The target is a MoaD/ThiS family protein from Eubacteriales.

Target sequence: MMIMVKVPASLSHLTGGKKTIACAGGNIAACLDSLETQFPGIKEKLCDEKGEAFGFINVFVNGENVRYLQGMDTPLREGDEVTIIPAIAGG

Starting nanobody, numbered sequentially along the chain: QVQLVESGGGLVQAGGSLRLSCVVSGSIPSDYVVGWYRQAPGKQRELVAAIESDGDTFYVDSVKGRFTISKDNAKKTVYLQMNSLKPEDTADYFCNLGSLEDPDLSVWGQGTQVTVSS

In silico complex, binder last:
Amino acid sequence: MMIMVKVPASLSHLTGGKKTIACAGGNIAACLDSLETQFPGIKEKLCDEKGEAFGFINVFVNGENVRYLQGMDTPLREGDEVTIIPAIAGG
Amino acid sequence: QVQLVESGGGLVQAGGSLRLSCVVSGSIPSDYVVGWYRQAPGKQRELVAAIESDGDTFYVDSVKGRFTISKDNAKKTVYLQMNSLKPEDTADYFCNLGSLEDPDLSVWGQGTQVTVSS
């Protein structure tokens, strides 16, 4: 299963300049683990030690914020697009 | 030190257009994200669109194809062009500047009201 993950421009130095990365995973958490495997060090910029996204990180699946879905457990299907935006979640 | 001032809001008929401006002043980090957010009465503030320092853009699904975020580096201004406006776009619109490399950096503007009448 291939998921396209768009990473923030501020992290592109960790991905060698690539902004969109093909990842594996059946949910957001697994997808981020796939990203970390390819680019060690990137997950610590996105998540705390418990694996939860920092409050200033938004994760979208096909343009919907996962905070309104199932969070890190949000399921993914082949062809889904994941976008990671370093922006404050709404209050 | 960083300050943001929004402008361009107003009352518009459904189907109309508005352009919001967010003027940024002060010491801007080299790696930044400016986001436009909106908050309707009784709802949480939500991200609408974002633009990163390299010009990369993002839109939530509900505005994709109707709204365009852009910037003018010389004027230190971020714009939100809102076309095909709908009554559900009615909200206070805010810009925010942040940086992943400085997670404590989060600066909001005062907001500008957009009202879309049917």

Every structure and outcome here comes from comparing computer predictions, and none has been measured.

## Design 1

Q: Would D54L and T57Y in CDR2, with S106L in CDR3, be a step backward for this binder?

A: Yes, predicted binding worsens sharply, and the binder can no longer be placed reliably on the target. Originally, binder D54 forms a salt bridge with target K19, binder T57 hydrogen-bonds through its backbone to target K6, and binder S106 rests against target I88. Leucine cannot make that salt bridge, which may contribute. The starting nanobody remains the current lead.

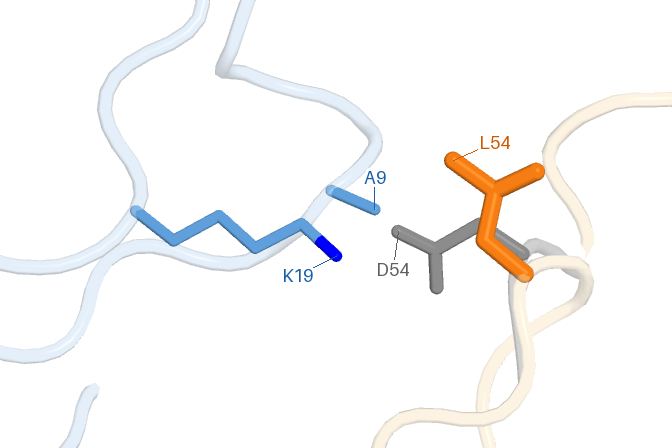
D54L is shown with target A9 and K19, with the old side chain gray, the new one orange and target residues blue. Dashes in these pictures mark polar contacts in a single prediction; only those that persist from model to model count as bonds in the text.

## Design 2

Q: If you tried L100P and L105Y in the binder's CDR3, what outcome would you anticipate?

A: A steep predicted decline, with no dependable bound arrangement. Binder L100 lies against target S10, L11, F56 and P86, while binder L105 has no lasting contact. A rigid proline and a bulkier ring may together be hard to accommodate in this version of the loop.

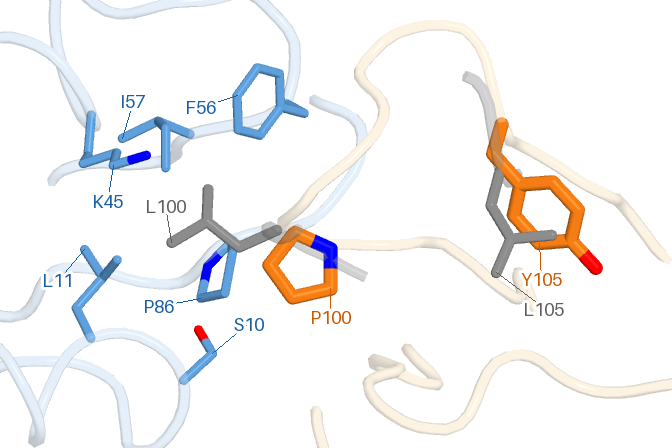
L100P and L105Y appear with target S10, L11, F56 and P86.

## Design 3

Q: Weaker or stronger: the binder with E52L and F58S in CDR2?

A: Much weaker, by prediction, and its placement becomes uncertain. Binder E52 hydrogen-bonds to the backbone of target A9, and binder F58 covers target strand residues F60, T83 and I85. Leucine's side chain cannot form that bond and serine cannot cover that surface, so either loss could matter.

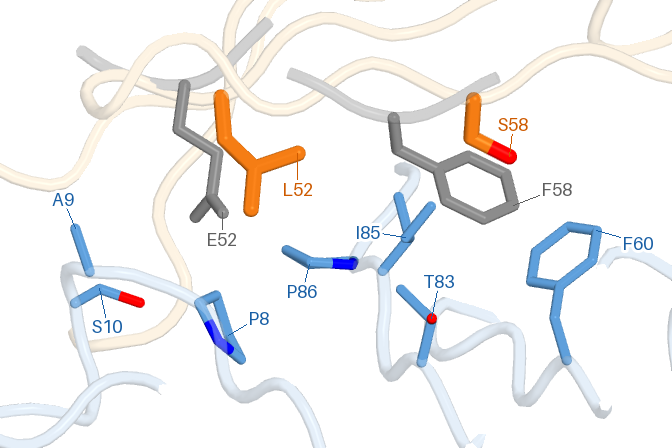
E52L and F58S appear with target A9, F60, T83 and I85.

## Design 4

Q: How would you describe the impact of the CDR2 mutations D54P, D56G and F58V on binding?

A: Strongly negative, most likely, as the model finds no convincing complex. Binder D54 and D56 pair with target K19 and K6, respectively, and neither replacement carries a charge. Valine also offers the target's strands less surface than phenylalanine, while proline and glycine may reshape the loop.

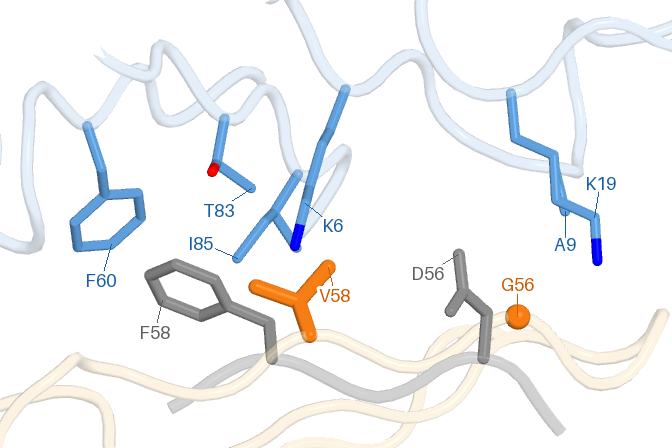
F58V and D56G are shown with target K6, K19, F60 and I85.

## Design 5

Q: Is the variant with V33Y in CDR1, D56L in CDR2 and N96D in CDR3 better, worse or the same as the current lead?

A: Far worse in predicted binding, with no trustworthy fit. Binder V33 sits against target P86, where tyrosine may be too large. D56L removes the charge that pairs with target K6, and N96D puts an acid at a position that grazes the hydrophobic target I88.

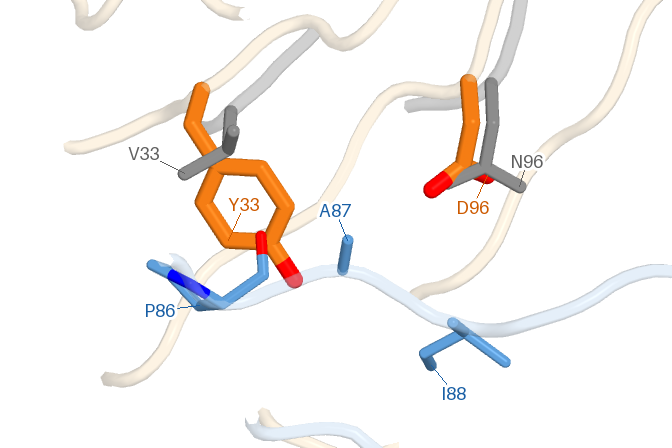
V33Y and N96D appear with target P86, A87 and I88.

## Design 6

Q: Is it true that L97P and G98T in CDR3 would leave binding unaffected?

A: No, predicted binding rises greatly, and this becomes the current lead. Neither original residue holds a steady contact, but binder T98 now rests on target P86 and A87. Elsewhere, binder L47 reaches target A87, binder L100 meets target I57, and binder E52 gains a salt bridge with target K19. Binder P97 has no lasting contact, so any contribution from it may come through stiffening the loop.

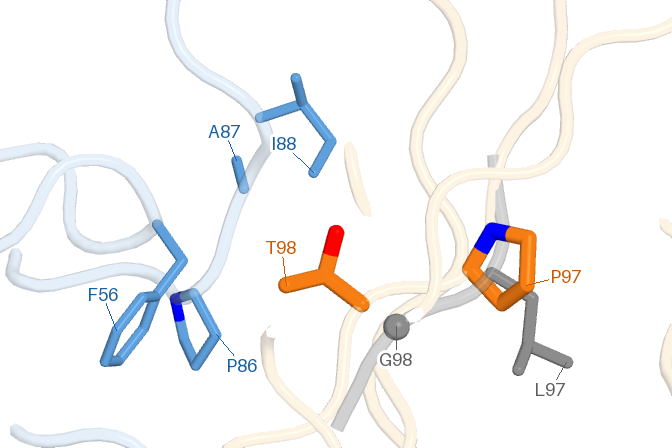
G98T and L97P are shown with target F56, P86, A87 and I88.

## Design 7

Q: Would D56E and F58D in CDR2, with L100I in CDR3, be a step backward?

A: Yes, modelled binding worsens greatly. Binder E56 and D58 both form salt bridges with target K6, and binder E101 forms one with target K45. However, position 58 gives up target F60, G63 and T83, position 100 trades target F56 for K45, and binder E52 loses target K19. The added charge pairs apparently cannot make up for these losses.

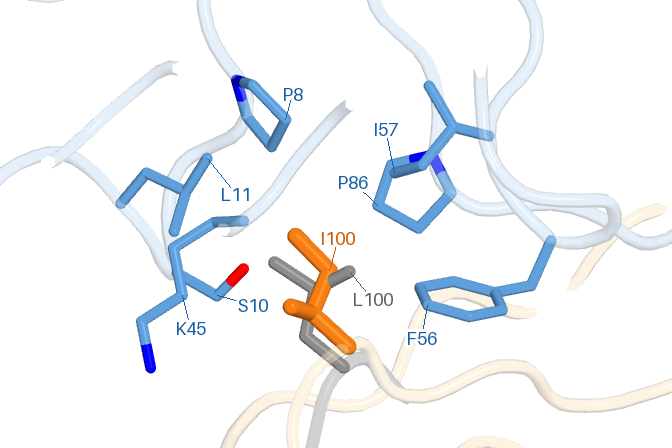
L100I appears with target L11, K45, F56, I57 and P86.

## Design 8

Q: What would you anticipate from E52D and D54E in CDR2, together with P97L in CDR3?

A: A large predicted decline, leaving the binder's position unresolved. Binder E52 and D54 both pair with target K19, and E52 also bonds to the backbone of target A9. The swaps preserve charge but alter reach, which may spoil that geometry. Undoing the proline at 97 could also unsettle CDR3.

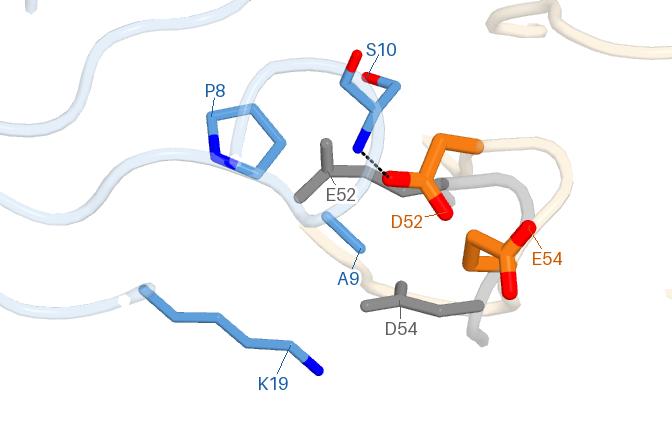
E52D and D54E are shown with target P8, A9, S10 and K19.

## Design 9

Q: Weaker or stronger: the binder with F58N in CDR2 and L100I in CDR3?

A: Weaker, the model predicts. Binder N58 hydrogen-bonds to target K6 and still meets I85, but lets go of F60, G63 and T83. Binder I100 picks up target P8 and loses F56. Each mutation gives up a target aromatic ring, a plausible cost that the new contacts do not seem to repay.

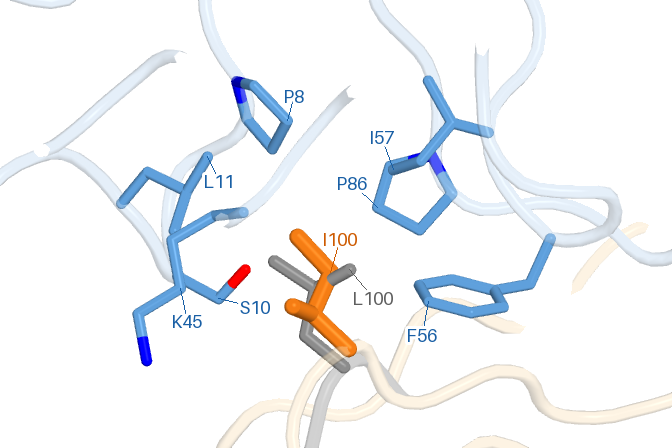
L100I is shown with target P8, L11, F56, I57 and P86.

## Design 10

Q: How would you describe the impact of L100P, E101Y and P103E, all in CDR3?

A: Strongly positive, by prediction, and all three enter the current lead. Binder P100 touches target S10 and P86, giving up leucine's contacts with L11, F56 and I57. Binder Y101 newly meets target S10 as binder D31 leaves it, and binder E103 maintains the contact with target F56.

These contacts alone do not explain the gain, though moving a proline from 103 to 100 may favor a better loop shape. L100P is also part of the much poorer design 2, so its value may depend on its neighbors.

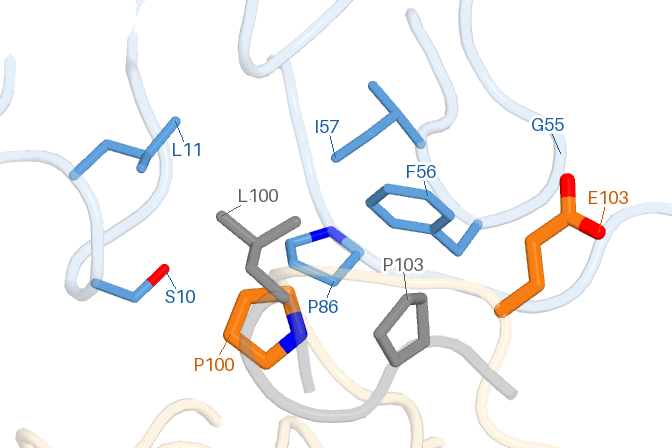
L100P and P103E appear with target S10, L11, F56 and P86.

## Design 11

Q: With S53H and D54P in CDR2 and Y101R in CDR3, is the binder better, worse or the same as the current lead?

A: Much worse in computed binding. The old residues meet target A9 (lightly), K19 and S10, respectively, whereas no replacement keeps a steady contact. Salt bridges from binder E52 to target K19 and binder D56 to target K6 also disappear, suggesting a wider disturbance of CDR2.

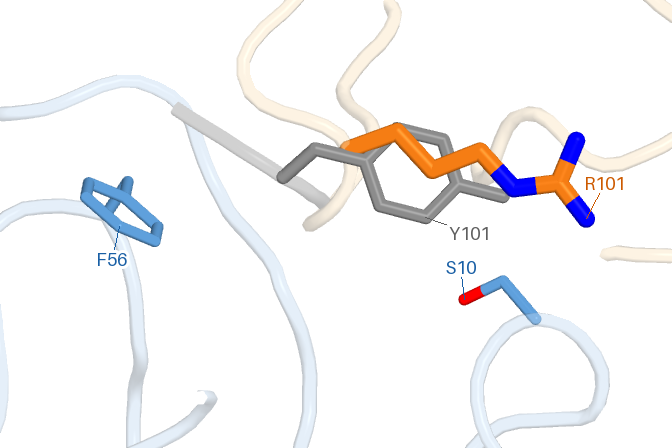
Y101R is shown with target S10 and F56.

## Design 12

Q: Is it true that D54Q in CDR2, with S99V and E103D in CDR3, would leave binding unaffected?

A: No, predicted binding drops steeply. Binder Q54 touches target A9 but offers K19 a hydrogen bond in place of a salt bridge, and the pairings of binder E52 with target K19 and binder D56 with target K6 break. Binder V99 and the shorter D103 lose touch with target F56. A new hydrogen bond from binder T98 to the backbone of target I88 seems too little compensation.

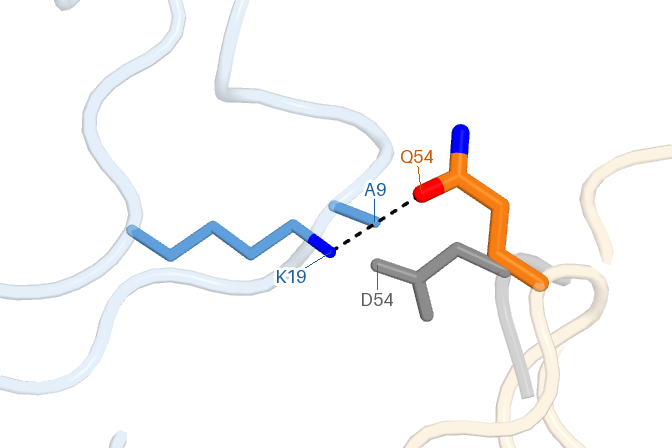
D54Q appears with target A9 and K19.

## Design 13

Q: Would S99A and P100F in CDR3 be a step backward for this binder?

A: Yes, expected binding worsens markedly. Binder F100 spreads across target S10, L11, K45, F56 and I57 but leaves P86, and binder A99 loses serine's glancing contacts with target F56 and P86. The broader reach does not account for the decline, which may instead reflect a change in loop shape.

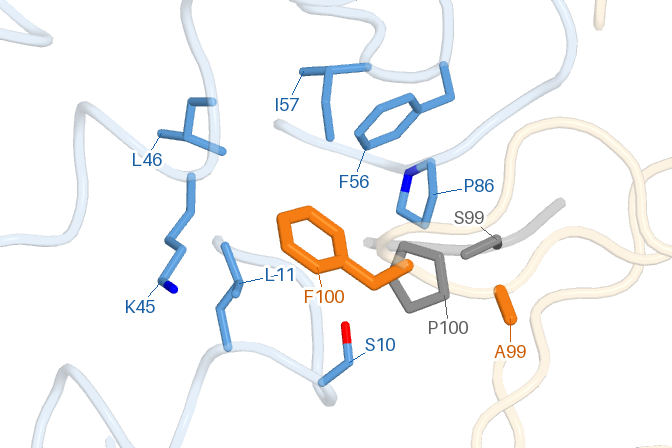
P100F and S99A are shown with target S10, L11, F56, I57 and P86.

## Design 14

Q: If you tried A50N in CDR2 with S99A and D102S in CDR3, what would you anticipate?

A: A large decline in modelled binding. Binder N50 presses against target I85, which alanine only brushes, while binder V33 loses target I85 and binder P100 loses target P86. Binder A99 has no steady contact, and position 102 still skims target F56. The larger, polar asparagine may crowd a hydrophobic patch, though its effect is not isolated.

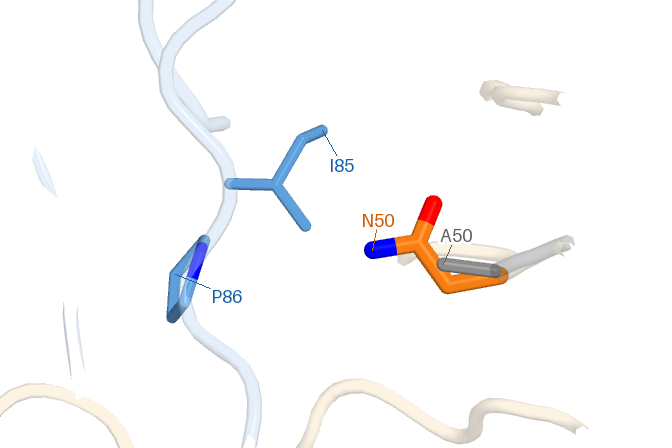
A50N appears with target I85 and P86.

## Design 15

Q: Weaker or stronger: the binder with Y59F in CDR2 and N96D and P100L in CDR3?

A: Far weaker, by prediction. Binder D96 loses asparagine's contact with target I88, binder Y37 stops nestling against that residue, and binder L47 leaves target A87. A charge may be unwelcome beside this hydrophobic stretch. Binder L100 regains target L11 and F56, but both it and binder Y101 leave target S10. Position 59 only grazes target G63 either way.

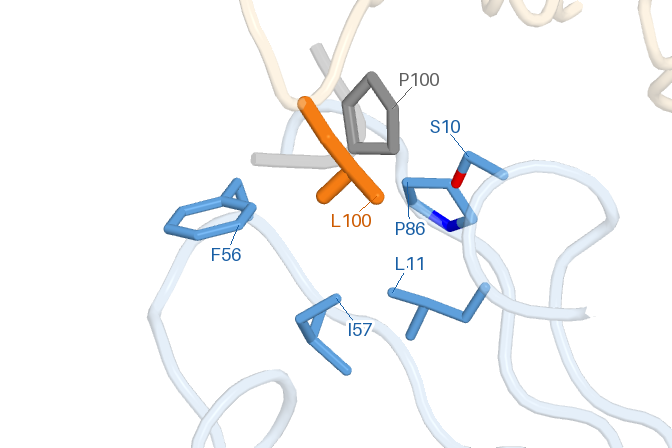
P100L is shown with target S10, L11, F56 and P86.

## Design 16

Q: How would you describe the impact of E52P and S53L in CDR2?

A: Very negative, most likely, with no reliable complex predicted. Binder E52 bonds to the backbone of target A9, lies against I85 and pairs with K19. Proline can supply neither polar interaction and may bend the loop. Binder S53 only brushes target A9, but leucine's bulk could matter too.

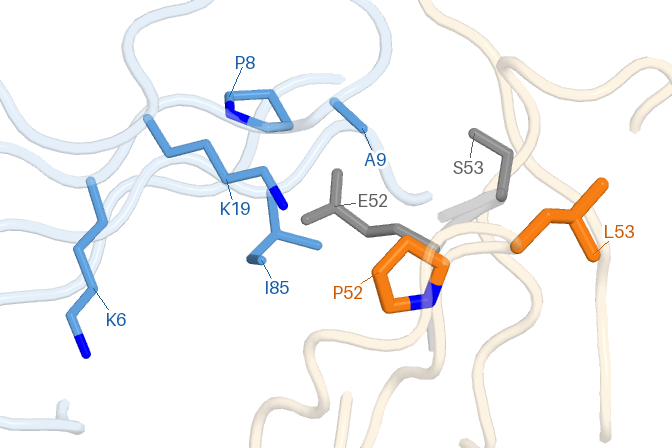
E52P and S53L appear with target A9, K19 and I85.

## Design 17

Q: Is the variant with E52Y in CDR2 and T98M in CDR3 better, worse or the same as the current lead?

A: Much worse in the prediction, which settles on no clear binding mode. Tyrosine lacks the charge that binder E52 presents to target K19. Methionine is longer than binder T98 and may fit poorly against target P86 and A87.

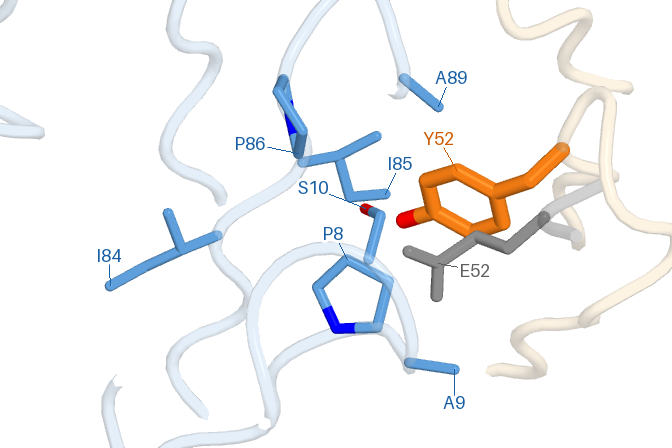
E52Y is shown with target P8, A9, I85 and P86.

## Design 18

Q: Is it true that V34I in CDR1 and L105Y in CDR3 would leave binding unaffected?

A: No, predicted binding rises, and both mutations join the current lead. Binder Y105 settles against target F56 and I88, where leucine makes no lasting contact, while position 34 has no steady contact before or after. An aromatic ring spanning these hydrophobic loop residues is a plausible reason, although V34I may help indirectly. L105Y also occurs in design 2, so the surrounding loop probably matters.

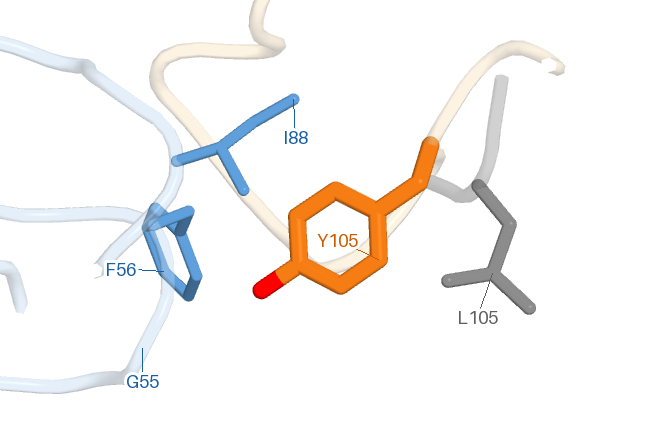
L105Y appears with target G55, F56 and I88.

## Design 19

Q: Would T57I in CDR2, with P97Q and T98P in CDR3, be a step backward?

A: Yes, computed binding worsens. Binder I57 keeps the hydrogen bond to target K6, which uses the binder's backbone. Binder Q97 loses a faint contact with target I88, and binder P98 trades target F56 for I88 while keeping P86 and A87. Other contacts shift both ways, with binder F58 gaining target G63 and binder L47 losing target A87, for example, so the cause is unclear.

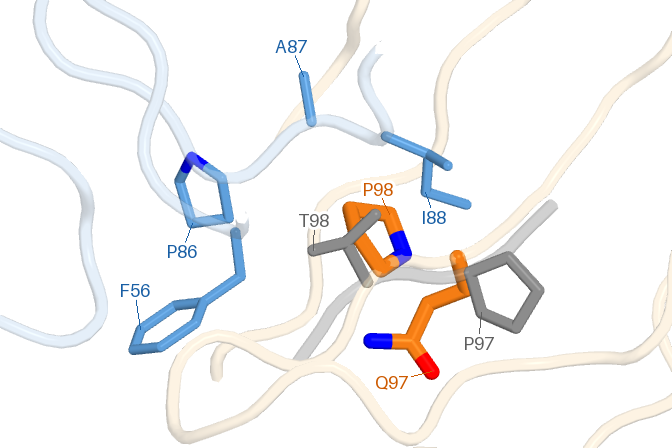
T98P and P97Q are shown with target F56, P86, A87 and I88.

## What the predictions favor

Design 18 is the best overall, with predicted binding far better than the start. It carries V34I, L97P, G98T, L100P, E101Y, P103E and L105Y.

Final sequence: QVQLVESGGGLVQAGGSLRLSCVVSGSIPSDYVIGWYRQAPGKQRELVAAIESDGDTFYVDSVKGRFTISKDNAKKTVYLQMNSLKPEDTADYFCNPTSPYDEDYSVWGQGTQVTVSS

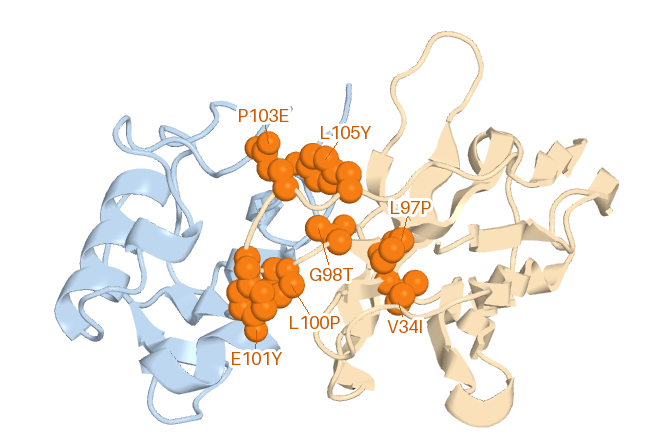
The whole final complex shows the target in pale blue and the binder in pale orange, with side chains that differ from the start as orange spheres.

Because every design combines mutations, preferences at single positions are inferences. In CDR2, the predictions favor keeping the acids E52, D54 and D56 facing target K19 and K6, with E52 also bonding to the backbone of target A9. They favor an aromatic ring at binder position 58 over target F60, T83 and I85.

Along target I85 to I88, they favor close-fitting, uncharged side chains: binder V33, a small A50, N96 and T98, supported by framework Y37, L47 and W108. In CDR3, they favor P97 and P100 in combination with Y101 against target S10, E103 against target F56, and Y105 across target F56 and I88.

The predictions argue against neutralizing the CDR2 acids, shrinking binder F58, placing an acid at binder position 96, or replacing the prolines at 97 and 100 once the loop is built around them. Extra salt bridges or broader contact appear to be a poor trade when they cost the existing hydrophobic fit.